Side-chain changes in a nanobody designed against Rof

The target was the transcriptional antiterminator Rof from Hydrogenovibrio.

Target sequence: MSISCHLYDQFEIAIMKHQQVKLSFHANKPDFVGHLKDLRTREGKEFVITESGDEICLDDVTDITVV

Starting nanobody (VHH), numbered sequentially along the chain: EVQLVESGGGLVQPGGSLRLSCAASGRTFGIRISGWFRQAPGQEREFVALILAANGVTDYSDSAKGRFTISRDNAKNTVYLQMNSLKPEDTGVYFCAALVGGETTPPYWGQGTQVTVSS

Folding the sequences together gives this model.
């Protein structure tokens, strides 16, 4: 939970600053590289919305870095 | 809905100081991040400073570090930018921005306040 809260702040910061980010995922999914535009809560889960409109569940994300 | 109103801009000599205020109204307890951006003529809006509502963590642009301080007064729903040692390159329109959790919209923006640093 505390790690998820720290990650959530980093998503909010990246959206606010319009930063390009790299997202890493559990289970050897390929990294996402791009811009984020919004955060949404749906059915008790948190999602980030990419600039292209894709939804990524924060539960799947292990790290966010600015690139 | 959140509305942001900036104030405190003006004309100041190099080396001077200004304190900008950003008064928030509406659903202000939902604000997750407050920040300041600026825009000089012919340039894109650039990040200056931000502060997280939950824990008070701050971040600054390289040009602001050591000279500017962002702070928040939660009782007044107001965010401040103390600007010291001002330089002509700090001239521009300063915008307050707020990111509200759980909303689908981009950050809310104020109307801007002009800061001019000139001898």
């Amino acid at each position: 939970m505390s790690i998820s809260c720290h990650l959530y702040d980093q998503f909010e910061i990246a959206i606010m600053k319009h930063q390009q980010v790299k997202l890493s995922f559990h289970a050897n999914k390929p990294d996402f590289v791009g811009h984020l535009k919004d955060l949404r809560t749906r059915e008790g889960k948190e999602f980030v919305i990419t600039e292209s409109g894709d939804e990524i569940c924060l539960d799947d994300v292990t790290d966010i870095t600015v690139v | 809905e959140v509305q942001l109103v900036e104030s405190g801009g003006g004309l100041v000599q190099p080396g001077g100081s200004l304190r900008l205020s950003c008064a928030a109204s509406g659903r202000t307890f939902g604000i997750r991040i407050s920040g300041w951006f600026r825009q000089a003529p012919g340039q894109e809006r650039e990040f200056v400073a931000l502060i997280l509502a939950a824990n008070g963590v701050t971040d600054y642009s390289d040009s602001a570090k050591g000279r500017f301080t962002i702070s928040r007064d939660n009782a007044k729903n107001t965010v401040y930018l103390q600007m010291n040692s001002l330089k002509p390159e700090d001239t521009g329109v300063y915008f307050c921005a707020a990111l509200v959790g759980g909303e689908t919209t981009p950050p809310y923006w104020g109307q801007g306040t002009q800061v001019t640093v000139s001898s």

All structures and effects on binding described here came from computational prediction, not from experiments.

The first candidate, G35D, was predicted to bind worse than the starting design, which remained the baseline. Gly35, in the nanobody's CDR1, had lain just within reach of the target's Met16. With aspartate there, the complex could not be modelled reliably. A charged group beside a nonpolar methionine was probably a poor match, and glycine may have left little room for a side chain.

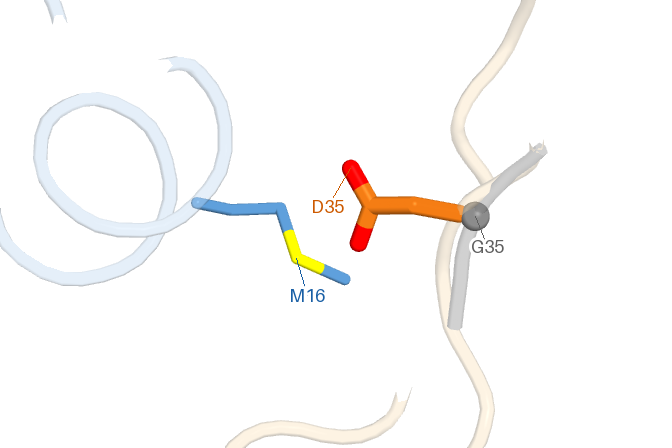
G35D near the target's Met16, with the variant laid onto the earlier pose, the old residue in gray, the new one in orange and the target in blue. In every panel, a dashed line is a polar contact in that particular model; the text counts only contacts that most of the models share.

The paired swaps S34M+T104L were predicted to be neutral and were not kept. At CDR1 position 34, methionine only grazed the target's Met16, as serine had. In CDR3, Thr104 had hydrogen-bonded to the backbone of the target's Asp38 and rested against Arg40, whereas leucine lay against Ile15 and Asp38. Nonpolar contact may have offset the lost hydrogen bond, but neither swap was tried alone.

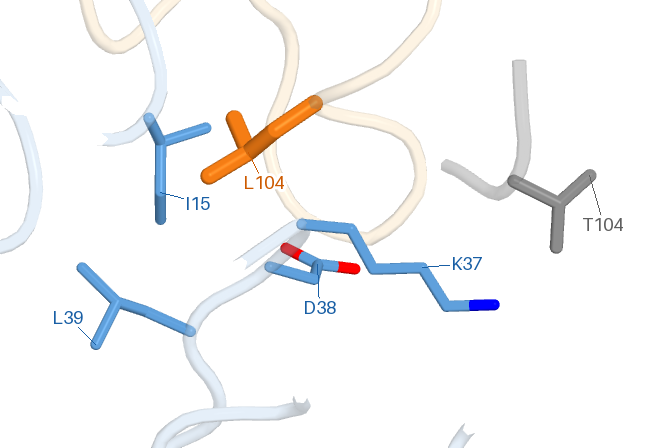
T104L with the target's Ile15, Lys37, Asp38 and Leu39, the old binder laid onto the new pose.

N55S, in CDR2, ranked level with the baseline and was set aside. Asn55 had only brushed the target's Asp9, and the shorter serine made no consistent contact. This marginal position apparently had little to lose.

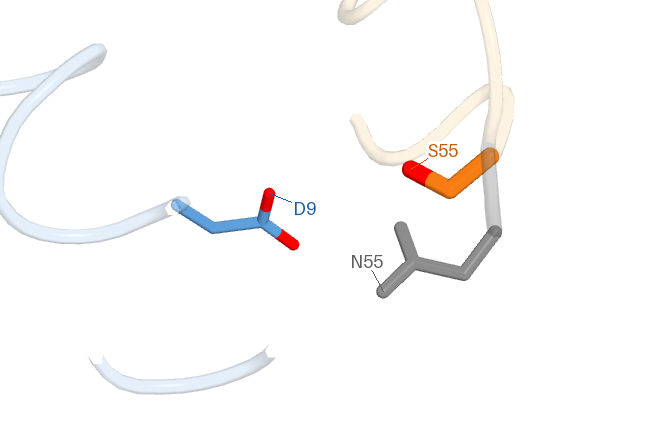
N55S and the target's Asp9.

With L50F, the nanobody ranked lower. Leu50, in CDR2, had sat against the target's Ile13 and Lys17, and the phenylalanine version gave no dependable model of the complex. Both side chains are hydrophobic, so the difficulty was more likely the size and shape of the rigid ring.

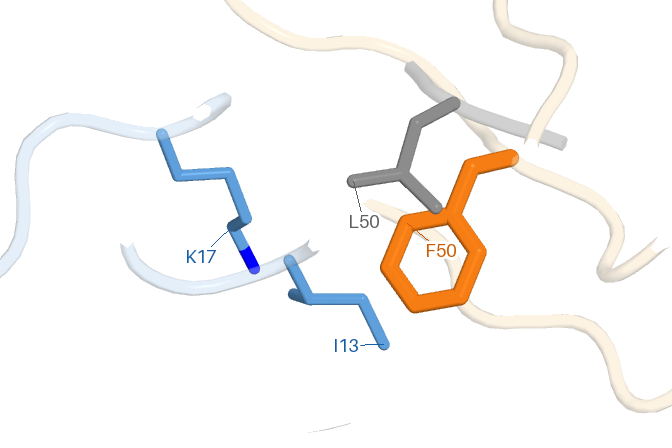
L50F beside the target's Ile13 and Lys17.

D59Q was predicted to boost binding and became the baseline. Asp59 of CDR2 had formed a salt bridge with the target's Lys17, and glutamine reached the same lysine with a hydrogen bond. Elsewhere, the nanobody's Thr105 gained a hydrogen bond to the backbone of the target's Asp38. An exposed salt bridge often contributes little, because water solvates both charges well. The longer, neutral glutamine may have kept the polar link while letting the nanobody settle more favorably.

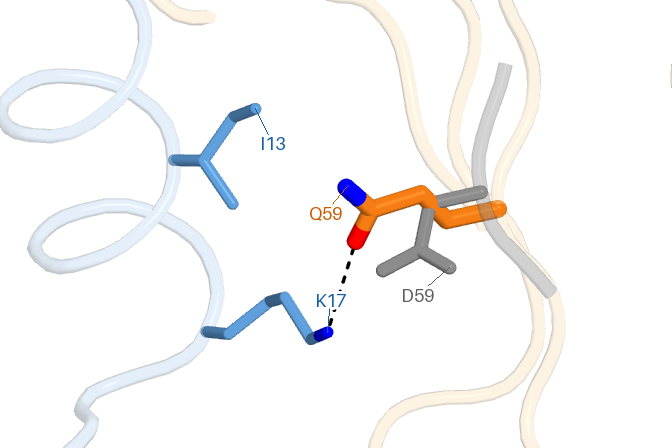
D59Q with the target's Ile13 and Lys17.

The combination G35S+T105A was expected to hurt binding. Serine at position 35 pressed against the target's Met16 more than glycine had, while alanine at CDR3 position 105 lost threonine's hydrogen bond to the Asp38 backbone and scarcely met that residue. Either a polar group beside the methionine or the missing bond could have been responsible, and the pair did not distinguish them.

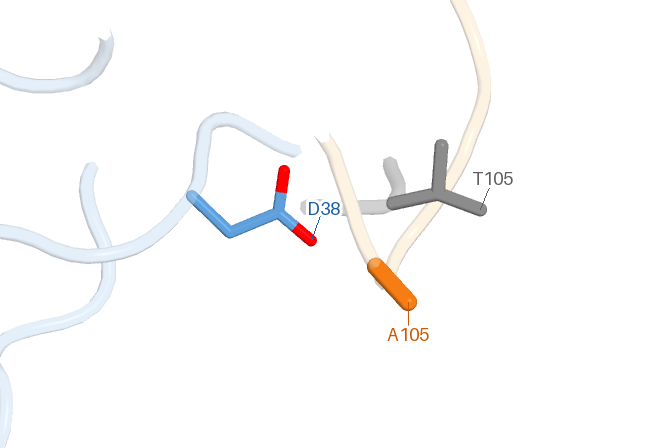
T105A next to the target's Asp38.

L52Y was predicted to diminish binding sharply. In the baseline, Leu52 of CDR2 made only light contact with the target's Asp9 and Ile13, yet tyrosine left the docking arrangement uncertain. Light contact did not necessarily mean spare room, and the larger side chain may not have fitted against the target's helix.

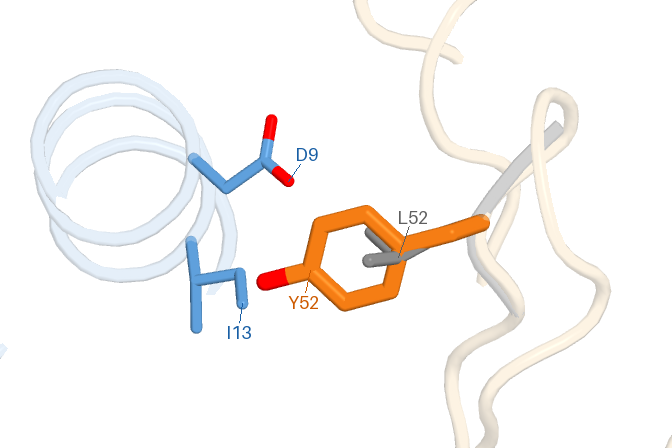
L52Y near the target's Asp9 and Ile13, with the variant laid onto the earlier pose.

The CDR1 swap R32F ranked below the baseline. Arg32 had formed salt bridges with the target's Asp9 and Glu12 and had lain against Tyr8 and Glu12. Phenylalanine kept only the nonpolar contact with Glu12. The nanobody's Asn55 gained a hydrogen bond to Asp9, but its Ile33 and Leu99 drew away from Glu12, and Thr105 lost its bond to Asp38. Arginine's positive charge seemed to suit this acidic patch and to help hold the rest of the interface in place.

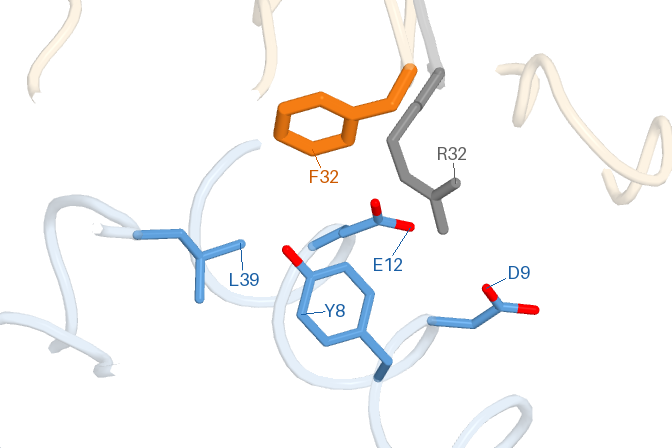
R32F among the target's Tyr8, Asp9, Glu12 and Leu39.

L99S, in CDR3, was predicted to be deleterious. Leu99 had spanned the target's Glu12, Ile15 and Met16, whereas serine only skimmed Glu12 and Met16. The small, polar replacement probably left uncovered a largely nonpolar surface that leucine had shielded from water.

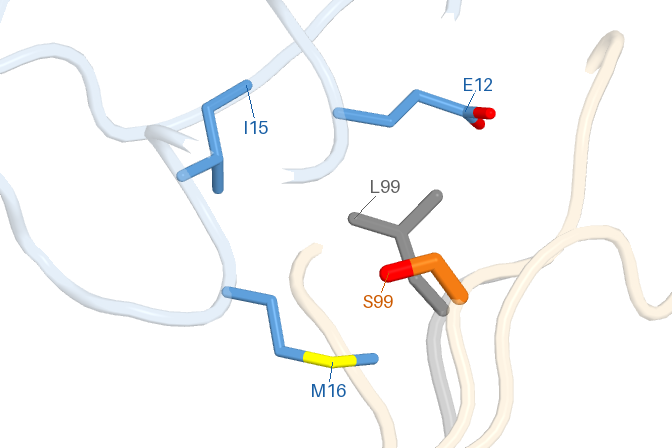
L99S facing the target's Glu12, Ile15 and Met16.

A candidate carrying I33Y was predicted to bind far worse. Ile33 of CDR1 had nestled among the target's Glu12, Ile13 and Met16, and no trustworthy complex emerged with tyrosine in its place. As at positions 50 and 52, an aromatic ring was probably too bulky for a site filled by a branched aliphatic side chain.

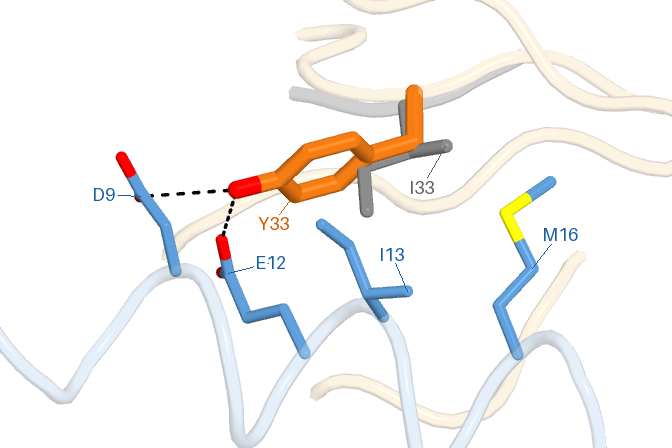
I33Y with the target's Asp9, Glu12, Ile13 and Met16.

P107D left predicted binding essentially unchanged and was not adopted. In the baseline, Pro107 of CDR3 touched the target's Ile15, while aspartate found no lasting partner. The proline's contact therefore seemed to be worth little.

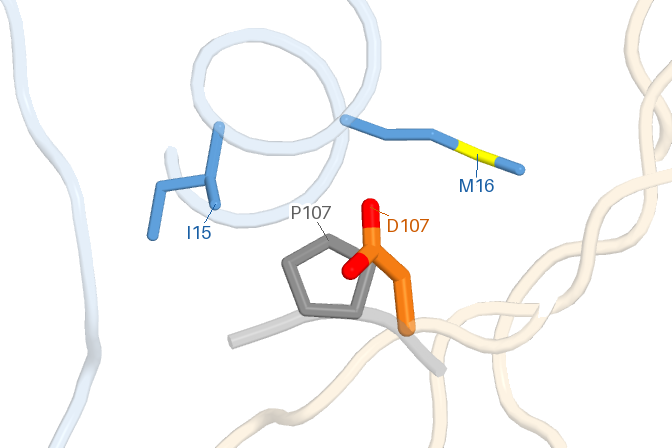
P107D near the target's Ile15 and Met16.

At the same position, P107L was predicted to boost binding greatly, and it joined D59Q in the baseline. Leucine lay against the target's Met16 instead of Ile15, and the nanobody's Leu50 also came into contact with Met16. Since aspartate had made no difference, removing proline was unlikely to be the whole explanation. More plausibly, a longer hydrophobic side chain helped enclose the methionine, which the nanobody already approached from several sides.

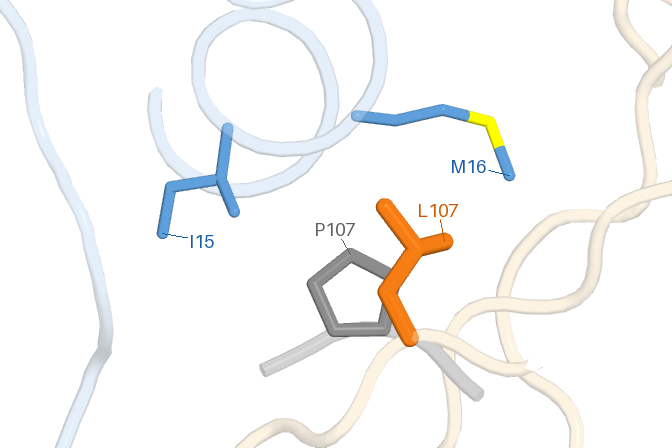
P107L alongside the target's Ile15 and Met16.

Together, R32H+L99A ranked far lower. The nanobody's Arg32 had been paired with the target's Asp9 and Glu12, and its Leu99 had covered Glu12, Ile15 and Met16. After the swaps, the complex could not be placed with any certainty. Histidine is shorter than arginine and mostly uncharged at neutral pH, and alanine offers little nonpolar surface. The result agreed with the earlier losses at both positions, although it could not be divided between them.

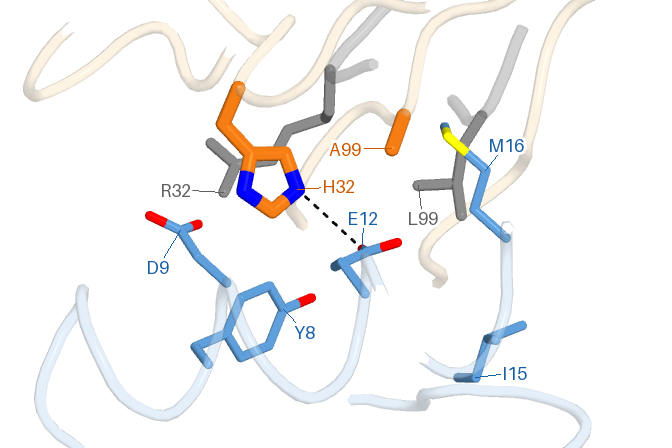
R32H+L99A with the target's Tyr8, Asp9, Glu12, Ile15 and Met16.

The CDR3 swap E103D was predicted to be neutral, so the baseline stood. Glutamate and aspartate at this position both formed a hydrogen bond with the target's Thr41, main chain to main chain. Such a bond does not involve the side chain, which probably explained why shortening it made no difference.

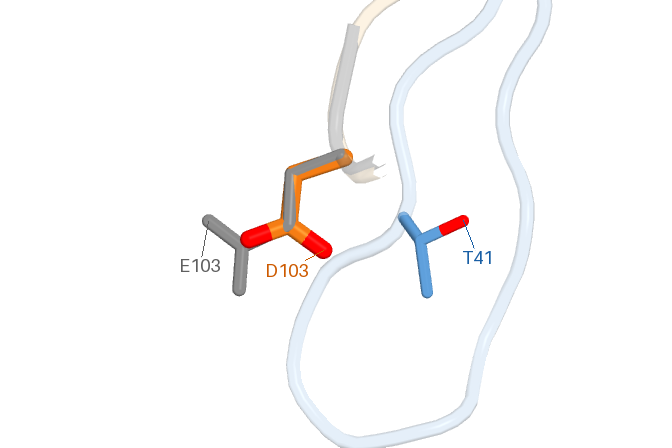
E103D and the target's Thr41.

L50F, now made on the baseline containing D59Q+P107L, was expected to hurt binding severely. Leu50 had contacted the target's Ile13, Met16 and Lys17. Phenylalanine kept Ile13 and Lys17 but lost Met16, and the nanobody's Gln59 lost its own contact with Ile13. The ring thus appeared to disturb the close fit around it, consistent with its lower ranking in the starting background.

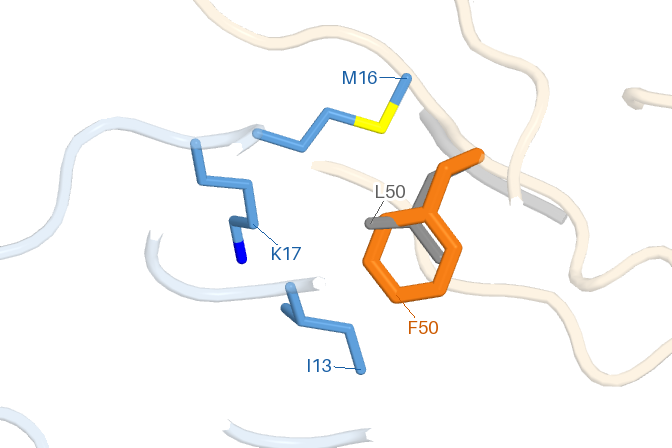
L50F with the target's Ile13, Met16 and Lys17.

E103D+P106R was predicted to be beneficial, and both CDR3 swaps were kept. Asp103 preserved the main-chain bond with the target's Thr41, and neither proline nor arginine at position 106 made steady contact with the target. Nearby, the nanobody's Thr104 came to rest on the target's Asp38, while Thr105 gave up its bond to that residue's backbone. Because E103D alone had been neutral on the same baseline, the gain probably came from P106R, alone or in concert with it. Direct contacts did not explain the result, though replacing proline may have let the loop adjust.

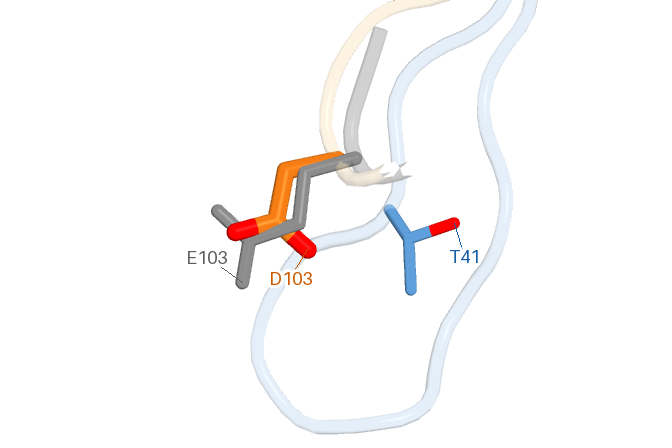
E103D, one swap of the pair, beside the target's Thr41.

This candidate, with D59Q+E103D+P106R+P107L, was the best overall. It was predicted to bind far better than the starting design, and its interface was modelled with confidence.

Final nanobody sequence: EVQLVESGGGLVQPGGSLRLSCAASGRTFGIRISGWFRQAPGQEREFVALILAANGVTQYSDSAKGRFTISRDNAKNTVYLQMNSLKPEDTGVYFCAALVGGDTTRLYWGQGTQVTVSS

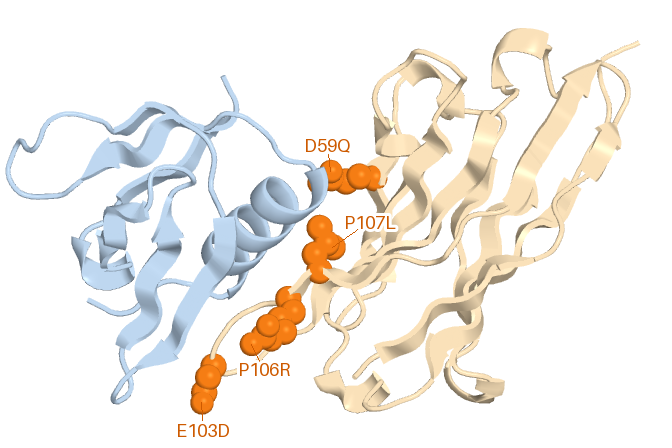
The whole final complex, with the target in pale blue, the nanobody in pale orange and the side chains that differ from the start as orange spheres.

Above all, the predictions favored a close hydrophobic fit around the target's helical Met16 and its neighbors Ile13 and Ile15. The nanobody's Ile33, Leu50, Leu99, Leu107 and framework Phe37 surrounded the methionine, with Leu52 against Ile13. They also favored arginine at nanobody position 32, facing the target's Asp9 and Glu12, and glutamine over aspartate at position 59, facing Lys17, which framework Phe47 also contacted. Along the target's strand from Asp38 to Thr41, CDR3 lay with Asp103 bonded through its main chain to Thr41, Thr104 against Asp38 and Arg40, and Thr105 hydrogen-bonded to the Leu39 backbone. Either acidic residue served at position 103, and arginine appeared preferable to proline at 106.

The changes to avoid, according to the same predictions, were aromatic rings at nanobody positions 33, 50 and 52, a small side chain at 99, loss of the arginine at 32, and aspartate in place of Gly35.